# Tuning a minibinder against a bacterial CbrC family protein

The starting design is a 73-residue minibinder that rests its second and third helices against a surface made mostly of loops on its target, a bacterial CbrC family protein. Every structure here is computed, and every effect comes from a model's assessment of the predicted interface, with nothing measured.

Target sequence: MTLPTFKYNPDPISLHVIKKEQTTCPVCEKEREYVYHGPFYTVEDVEGICPWCIKDGSAAKKYNGVFQDDASCDDVDEEKYIDELIYRTPGYRGWQQEYWLSHCGDFCAIVQYVGWKEIEHLEEELTEDIEDICSGGGLTKENLKQWLVNGGYLQGYLFQCVYCNKHRLYIDAS

Starting binder sequence: GLHPERLDKEEYVEFIKKREPEYTEEELEAVFDILRRNYMNKGEGVKISNDGDEPLRRFREFVRKLVEIVRAR

Backbone model:
Amino acid sequence: MTLPTFKYNPDPISLHVIKKEQTTCPVCEKEREYVYHGPFYTVEDVEGICPWCIKDGSAAKKYNGVFQDDASCDDVDEEKYIDELIYRTPGYRGWQQEYWLSHCGDFCAIVQYVGWKEIEHLEEELTEDIEDICSGGGLTKENLKQWLVNGGYLQGYLFQCVYCNKHRLYIDAS
Amino acid sequence: GLHPERLDKEEYVEFIKKREPEYTEEELEAVFDILRRNYMNKGEGVKISNDGDEPLRRFREFVRKLVEIVRAR
Repeated sequence: MTLPTFKYNPDPISLHVIKKEQTTCPVCEKEREYVYHGPFYTVEDVEGICPWCIKDGSAAKKYNGVFQDDASCDDVDEEKYIDELIYRTPGYRGWQQEYWLSHCGDFCAIVQYVGWKEIEHLEEELTEDIEDICSGGGLTKENLKQWLVNGGYLQGYLFQCVYCNKHRLYIDAS
Repeated sequence: GLHPERLDKEEYVEFIKKREPEYTEEELEAVFDILRRNYMNKGEGVKISNDGDEPLRRFREFVRKLVEIVRAR
């Protein structure tokens, strides 16, 4: 069976939030070959959700849960985009609560966990985000470049606009 | 943000209850557990978004939504 695609998380296997693993999904009760291992905010500690039940919204409905926090994302006016992100998109794992960036009036796609080494070729494109991060976080650009390491103290999350392909950067601290 | 203040369960409950006294300690403990099991840094408590008025407001709104989820259980 073909793995569903997600507009805002196009390669969730590469982000280690979906894994090839035989299990019985607790939502649809079918044998599945993929399992979700990312964030899911609900009272019950649920294991074994399959990607198909994320895509169609049945996991969020059954457990009265959310995959994203709509208070921890850029403002987007279109309610249907918000519903898709919150209820039908696999998340990514941050050091802390996730944040979701937008561009061109819609949410961006989460693409990659990064440090400076992975994005240094994008420095010019990311100038505005880097300036905002440094200003808001009390960092110099030199400190950011030094401390931003994939898996390290400062973690980067690279996003890409689903319309114009512009990259955006979010970071958090461990 | 880049300089998170991490709270253990007791600190988290006190922080939120001071600002939102209508929530019970039991409700906020459940919210803490929801947040805690979803973060990568599982041993260190829960970050609060306190980097200005807008992030703080968004944080409080998510807490409200999670309390509603807890109450509906």

On the binder's helix 2, Ile34, Arg37 and Asn38 lie along the target loop from Pro39 to Asp45. Just after that helix, binder Tyr39 and Met40 meet the target loop from Arg93 to Gln97. Helix 3 faces an acidic stretch that includes target Asp69, Asp70 and Asp75, while binder Leu2 sits against target Gly137, Leu139 and Ile171.

Each round makes one swap in the incumbent, the best binder so far.

## Round 1: Arg58 to Asp

Q: Could you help me understand how Arg58 to Asp affects predicted recognition of the target?

A: Predicted recognition suffers, and the starting design stays. Arg58, on helix 3, rests against target Ala71, hydrogen bonds to the backbone of target Cys73 and forms a salt bridge with target Asp75. The variant cannot be placed with confidence, but a negative charge facing this acidic stretch plausibly turns attraction into repulsion.

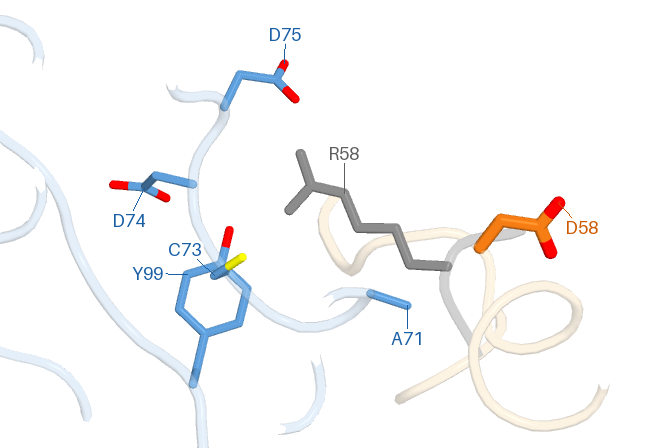
Arg58 to Asp, with the old side chain in gray, the new one in orange, and target residues including Ala71, Cys73 and Asp75 in blue. In every panel, a dashed line is a polar contact in that particular model; the description keeps to bonds found in a majority of the models.

## Round 2: Leu66 to Val

Q: How does Leu66 to Val change predicted affinity?

A: It probably lowers it, so Leu66 remains. This helix 3 residue only grazes target Tyr41, and the variant has no reliable pose, so the contacts explain little. The shorter, beta-branched valine may support the helix less well.

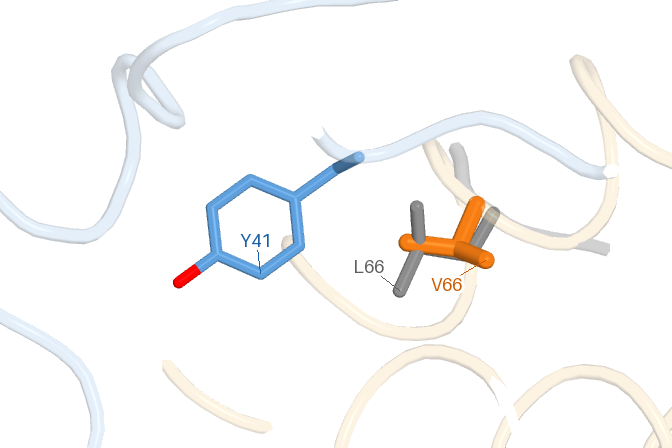
Leu66 to Val beside target Tyr41.

## Round 3: Arg37 to Tyr

Q: Is the Arg37 to Tyr variant worth pursuing?

A: No, it is predicted to bind far worse. From helix 2, Arg37 hydrogen bonds to the target backbone at Thr42, Val43 and Glu44 and pairs with the charge of target Asp45. The tyrosine variant finds no convincing position, probably because a neutral ring cannot replace arginine's positive charge and spread of hydrogen bond donors.

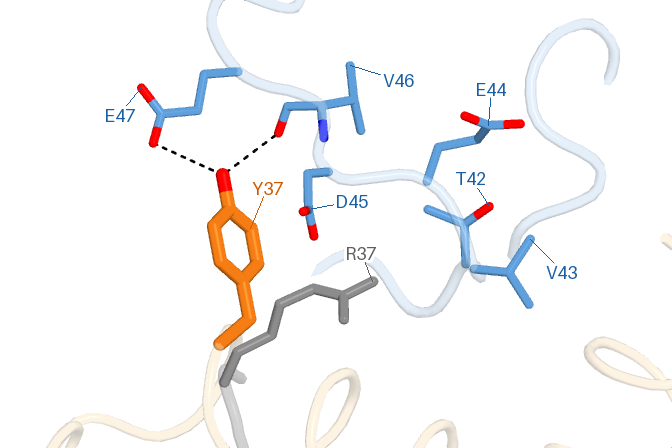
Arg37 to Tyr along target Thr42 through Glu47.

## Round 4: Asn38 to Phe

Q: Would Asn38 to Phe be expected to bind better or worse than the incumbent?

A: Far worse, according to the prediction. Asn38, on helix 2, nestles against target Pro39 and Tyr41. Its side chain hydrogen bonds to the backbone of target Phe40, and its own backbone bonds to target Arg93. The variant's placement is uncertain, but phenylalanine lacks the side-chain amide and may also be too bulky here.

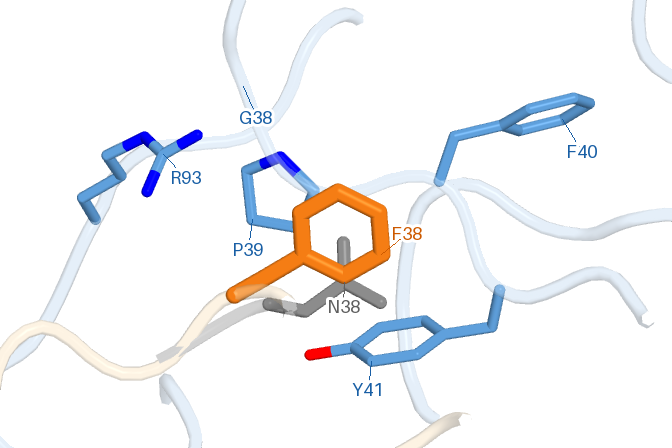
Asn38 to Phe among target Pro39, Phe40, Tyr41 and Arg93.

## Round 5: Asn38 to Met

Q: Is there any predicted binding penalty from Asn38 to Met?

A: Yes, a large predicted penalty, and Asn38 stays. Again no trustworthy pose emerges. Methionine is more flexible than phenylalanine but equally unable to reproduce the hydrogen bond to target Phe40, which suggests that a rigid ring is not the whole problem.

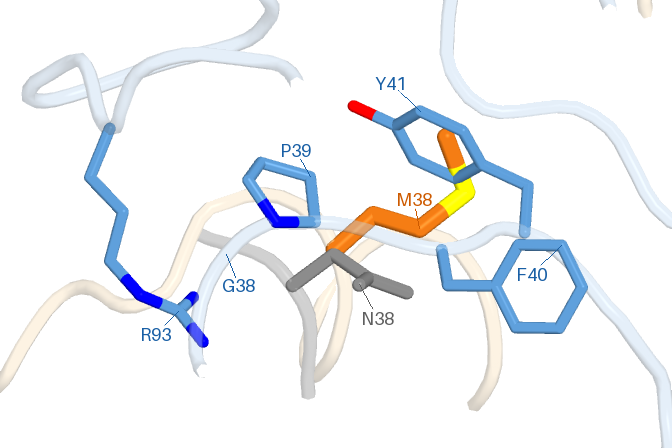
Asn38 to Met, with the variant laid onto the earlier design's pose, near target Pro39, Phe40, Tyr41 and Arg93.

## Round 6: Ile69 to Met

Q: Is Ile69 to Met something I'd regret ordering?

A: No, it improves predicted binding and becomes the incumbent. Ile69, on helix 3, only brushes target Tyr41, Val43 and Asn64, whereas methionine settles against target Val66. Its longer, unbranched chain seems better able to reach that nonpolar surface. Changes elsewhere may help too: binder His3 gains packing and a hydrogen bond with target Tyr153, and binder Lys65 gains a salt bridge with target Asp69.

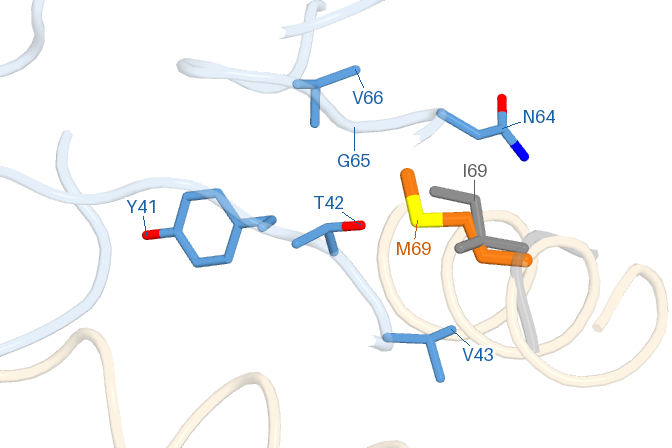
Ile69 to Met near target Tyr41, Val43, Asn64 and Val66.

## Round 7: Phe59 to His

Q: What does Phe59 to His do to predicted recognition?

A: Predicted recognition improves, and His59 joins Met69 in the incumbent. Either ring at this helix 3 position makes only glancing contact with target Gln97. Meanwhile, hydrogen bonds disappear between binder Arg6 and the backbone of target Ser174, and between binder Arg58 and target Tyr99. The contacts do not explain the gain.

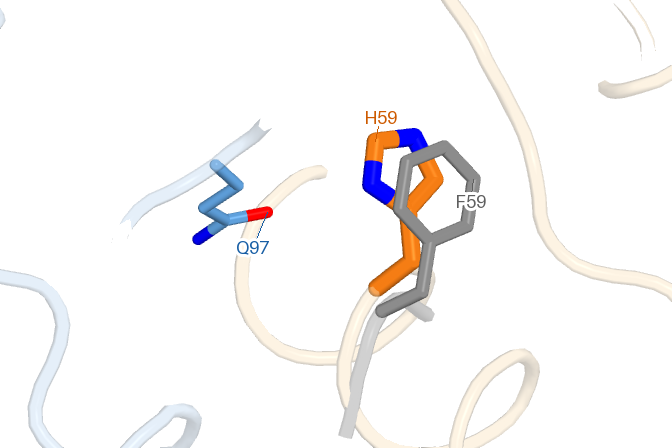
Phe59 to His beside target Gln97.

## Round 8: Tyr39 to Met

Q: How does Tyr39 to Met change modelled affinity?

A: It probably raises it, and Met39 is carried forward with His59 and Met69. In the loop after helix 2, Tyr39 leans on target Gln97, while methionine lightly touches target Arg93 and Trp95. No firm new contact accounts for the improvement, though a flexible chain might let the two loops fit together more easily.

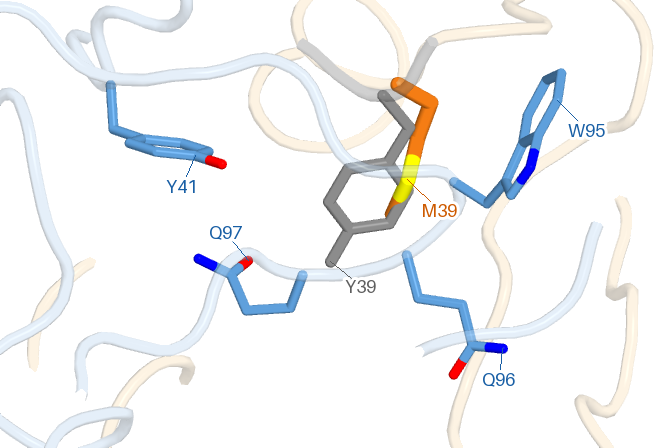
Tyr39 to Met near target Tyr41, Trp95, Gln96 and Gln97.

## Round 9: Lys65 to Arg

Q: Is the Lys65 to Arg variant worth pursuing?

A: Not for binding, which is predicted to be about the same, so Lys65 stays. Both side chains reach from helix 3 to form a salt bridge with target Asp70. Arginine adds contact with target Val66, binder Lys42 now meets target Trp95, and binder Arg58 bonds to the backbone of target Ala71. These extras bring no clear benefit, suggesting that the shared charge matters more.

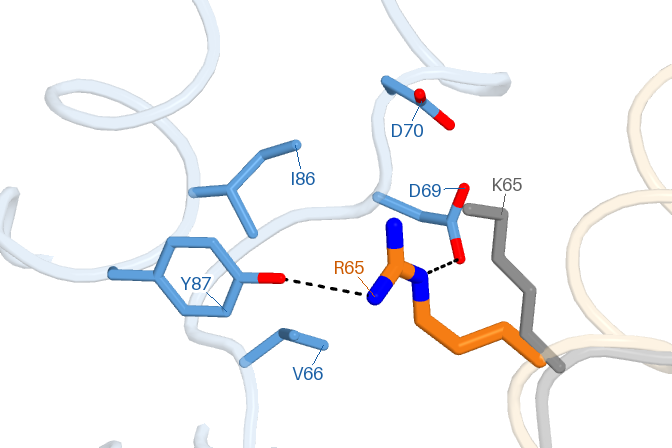
Lys65 to Arg near target Val66, Asp69 and Asp70.

## Round 10: Leu2 to Phe

Q: Would Leu2 to Phe be predicted to bind better or worse than the incumbent?

A: Worse in the model, so Leu2 is kept. In the binder's N-terminal loop, leucine fits against target Gly137, Leu139 and Ile171. Phenylalanine instead lies against target Asp172 and Ala173, with its backbone bonded to target Tyr153. Binder Gly1 and Pro4 also lose their contacts with target Gln96, so the larger ring appears to displace the whole terminus.

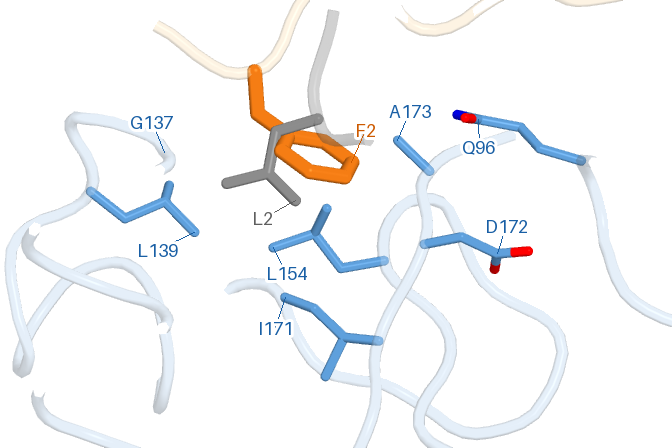
Leu2 to Phe among target Gly137, Leu139, Ile171, Asp172 and Ala173.

## Round 11: Arg37 to Met

Q: Does Arg37 to Met carry any computed binding penalty?

A: Yes, the computed penalty is heavy. The hydrogen bonds to the backbone of target Thr42 and Val43 vanish, along with the salt bridge to target Asp45. Methionine merely skims target Arg93, and binder Leu2 loses contact with target Gly137. Together with the tyrosine result, this implies that a large side chain is not enough without arginine's charged tip.

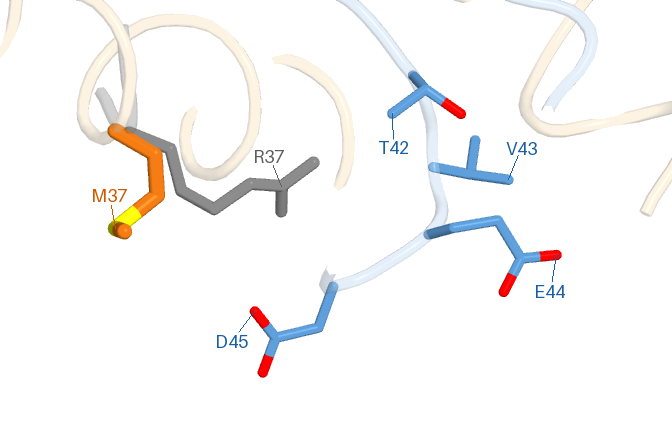
Arg37 to Met along target Thr42 through Asp45.

## Round 12: Lys47 to Val

Q: Would I regret ordering Lys47 to Val?

A: Not really; predicted binding is essentially unchanged, and the incumbent stands. Lys47, on strand 2, sits at the fringe of target Trp95, Gln96 and Ser174. Valine makes closer contact with target Gln96, while binder Pro4 trades that residue for target Ser174 and binder His3 meets target Gly137. These small rearrangements seem to balance out.

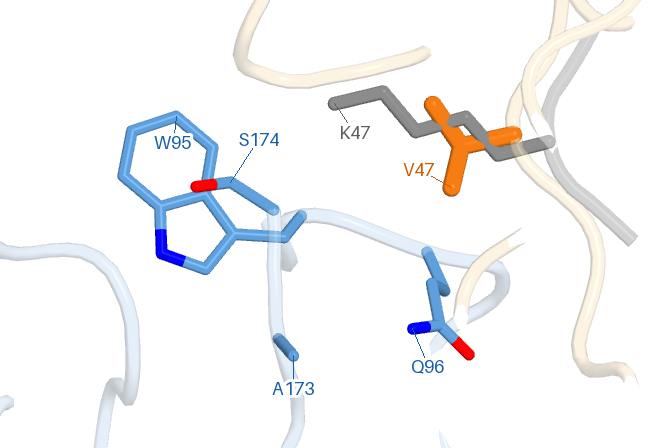
Lys47 to Val near target Trp95, Gln96, Ala173 and Ser174.

## Round 13: Asn38 to Leu

Q: Could you explain the effect of Asn38 to Leu on predicted recognition?

A: Predicted recognition suffers badly, and the swap is dropped. The binder adopts a different pose, with Leu38 against target Gly137 instead of target Pro39 and Tyr41. Leucine resembles asparagine in size and shape, so the missing polar amide is the likeliest cause.

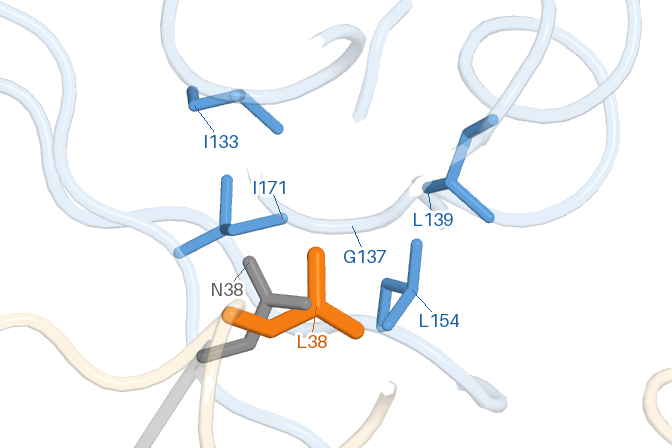
Asn38 to Leu, with the old binder laid onto the new pose, near target Ile133, Gly137, Leu139 and Ile171.

## Round 14: Asn38 to Val

Q: How does Asn38 to Val change expected affinity?

A: It probably lowers it, so Asn38 again remains. Valine preserves the packing against target Pro39 and Tyr41, but the hydrogen bonds to target Phe40 and Arg93 are gone. Binder Met40 also loses target Gly94 and Trp95, and binder Leu2 loses target Leu139. Its smaller size may make valine less disruptive than the other swaps here, yet packing alone does not seem to compensate.

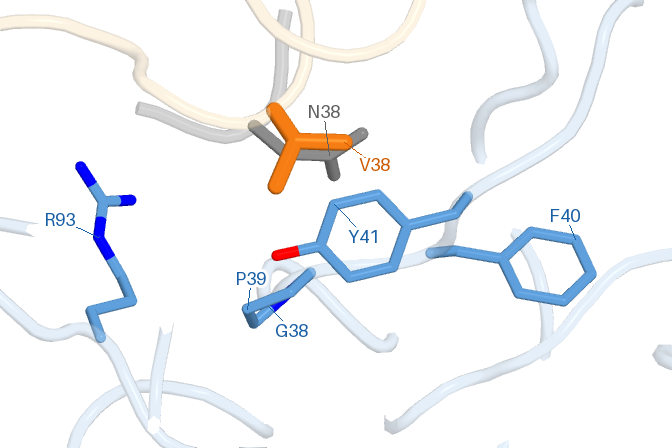
Asn38 to Val among target Pro39, Phe40, Tyr41 and Arg93.

## Round 15: Gly1 to Met

Q: Is Gly1 to Met worth following up?

A: No, it is predicted to bind worse. At the binder's N-terminus, both residues use their backbone to hydrogen bond with target Gln96 and Ala173. Methionine adds packing against target Gln96, and binder Lys47 gains a bond to the backbone of target Ser174. These additions leave the decline unexplained.

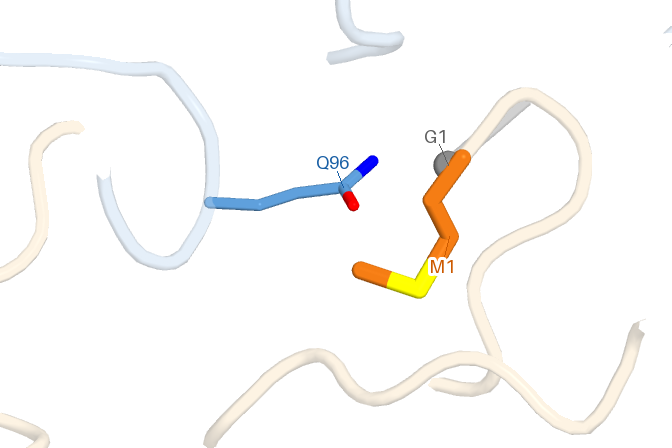
Gly1 to Met beside target Gln96.

## Round 16: Lys65 to Tyr

Q: Should we expect Lys65 to Tyr to bind better or worse than the incumbent?

A: It is predicted to bind worse. Tyrosine lies against target Val66 but gives up the salt bridge to target Asp70, and binder Met69 shifts from target Gly65 and Val66 to target Thr42 and Val43. Arginine also reaches target Val66 without a predicted cost, which points to the lost charge, the displaced methionine, or both.

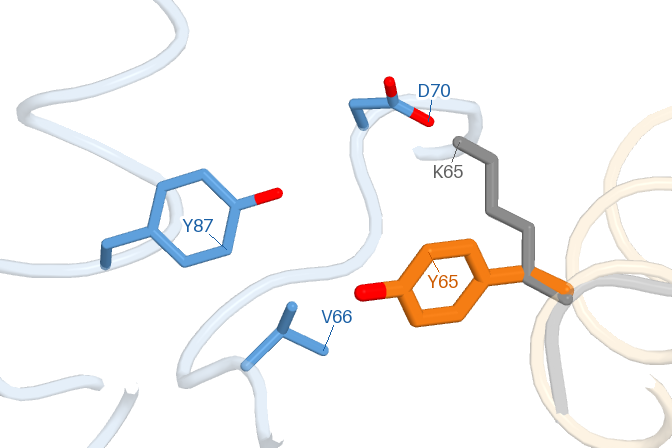
Lys65 to Tyr near target Val66, Asp70 and Tyr87.

## Round 17: Met69 to Tyr

Q: Is any binding penalty predicted for Met69 to Tyr?

A: Yes, a severe one is predicted, and Met69 stays. Methionine lies against target Gly65 and Val66, whereas the tyrosine variant has no dependable placement. Isoleucine is accommodated here and methionine is preferred, so a broad, rigid ring may simply not fit.

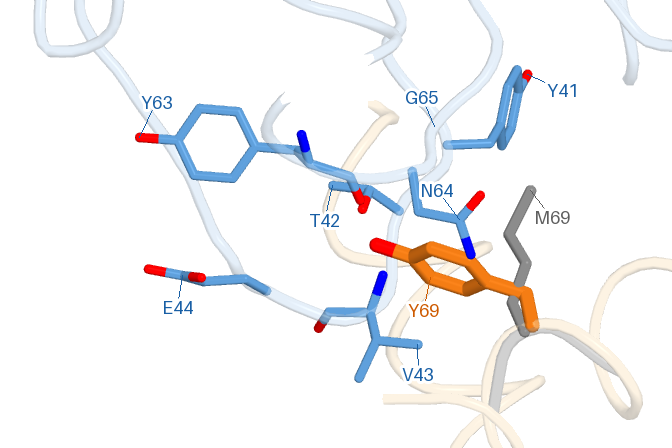
Met69 to Tyr, with the variant laid onto the earlier design's pose, near target Tyr41, Val43, Asn64 and Gly65.

## Round 18: Phe62 to Arg

Q: Is Phe62 to Arg an order I'd regret?

A: Probably; predicted binding gets worse, and Phe62 is retained. From helix 3, both side chains contact target Tyr41, Asp69 and Gln97, and arginine adds hydrogen bonds to that tyrosine and glutamine. Those bonds may not repay the cost of partly burying a charge in place of an aromatic ring. Binder Met69 also moves from target Gly65 and Val66 to target Thr42 and Val43, as in round 16, which could contribute.

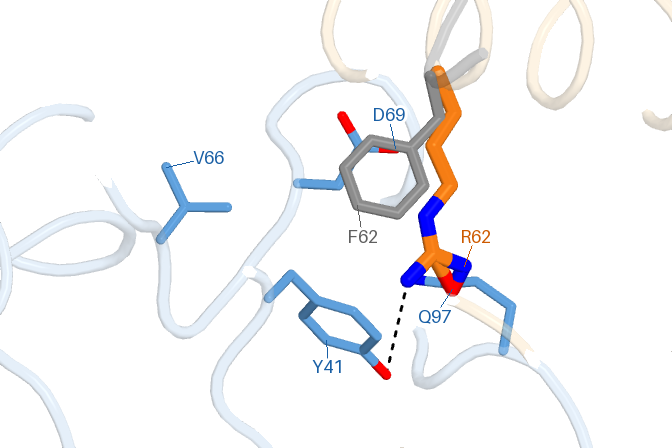
Phe62 to Arg among target Tyr41, Val66, Asp69 and Gln97.

## What this target wants from a binder

The best design combines Ile69 to Met, Phe59 to His and Tyr39 to Met. It is predicted to bind far better than the start, with a confidently modelled interface.

Final binder sequence: GLHPERLDKEEYVEFIKKREPEYTEEELEAVFDILRRNMMNKGEGVKISNDGDEPLRRHREFVRKLVEMVRAR

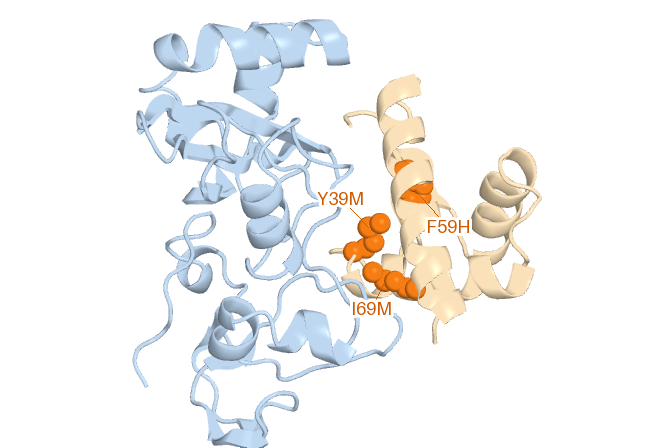
The whole final complex, with the target in pale blue, the binder in pale orange and the changed binder side chains Met39, His59 and Met69 as orange spheres.

Above all, the predictions favor polar anchors on helix 2 that engage the target's loop backbone. Binder Arg37 bonds to target Thr42 and Val43 while pairing with target Asp45, and binder Asn38 offers a compact amide to target Phe40.

On helix 3, they favor positive side chains at positions 58 and 65 facing the acidic stretch, with lysine or arginine serving at 65. They also prefer phenylalanine at 62, leucine at 66 and a flexible methionine at 69 that reaches target Val66. At the binder's N-terminus, they favor Gly1 and a leucine at position 2 against target Leu139 and Ile171.

Binder Met39 and His59 are preferred for reasons the contacts leave unclear, and position 47 accepts lysine or valine. Binder Ile34, Met40 and Glu61 also line the interface, though no swap tests them.

The predictions discourage hydrophobic or aromatic replacements for the helix 2 anchors, reversing the charge at 58 or removing it at 65, rings at 2 or 69, and arginine at 62. Added contacts alone are a poor guide to what they favor.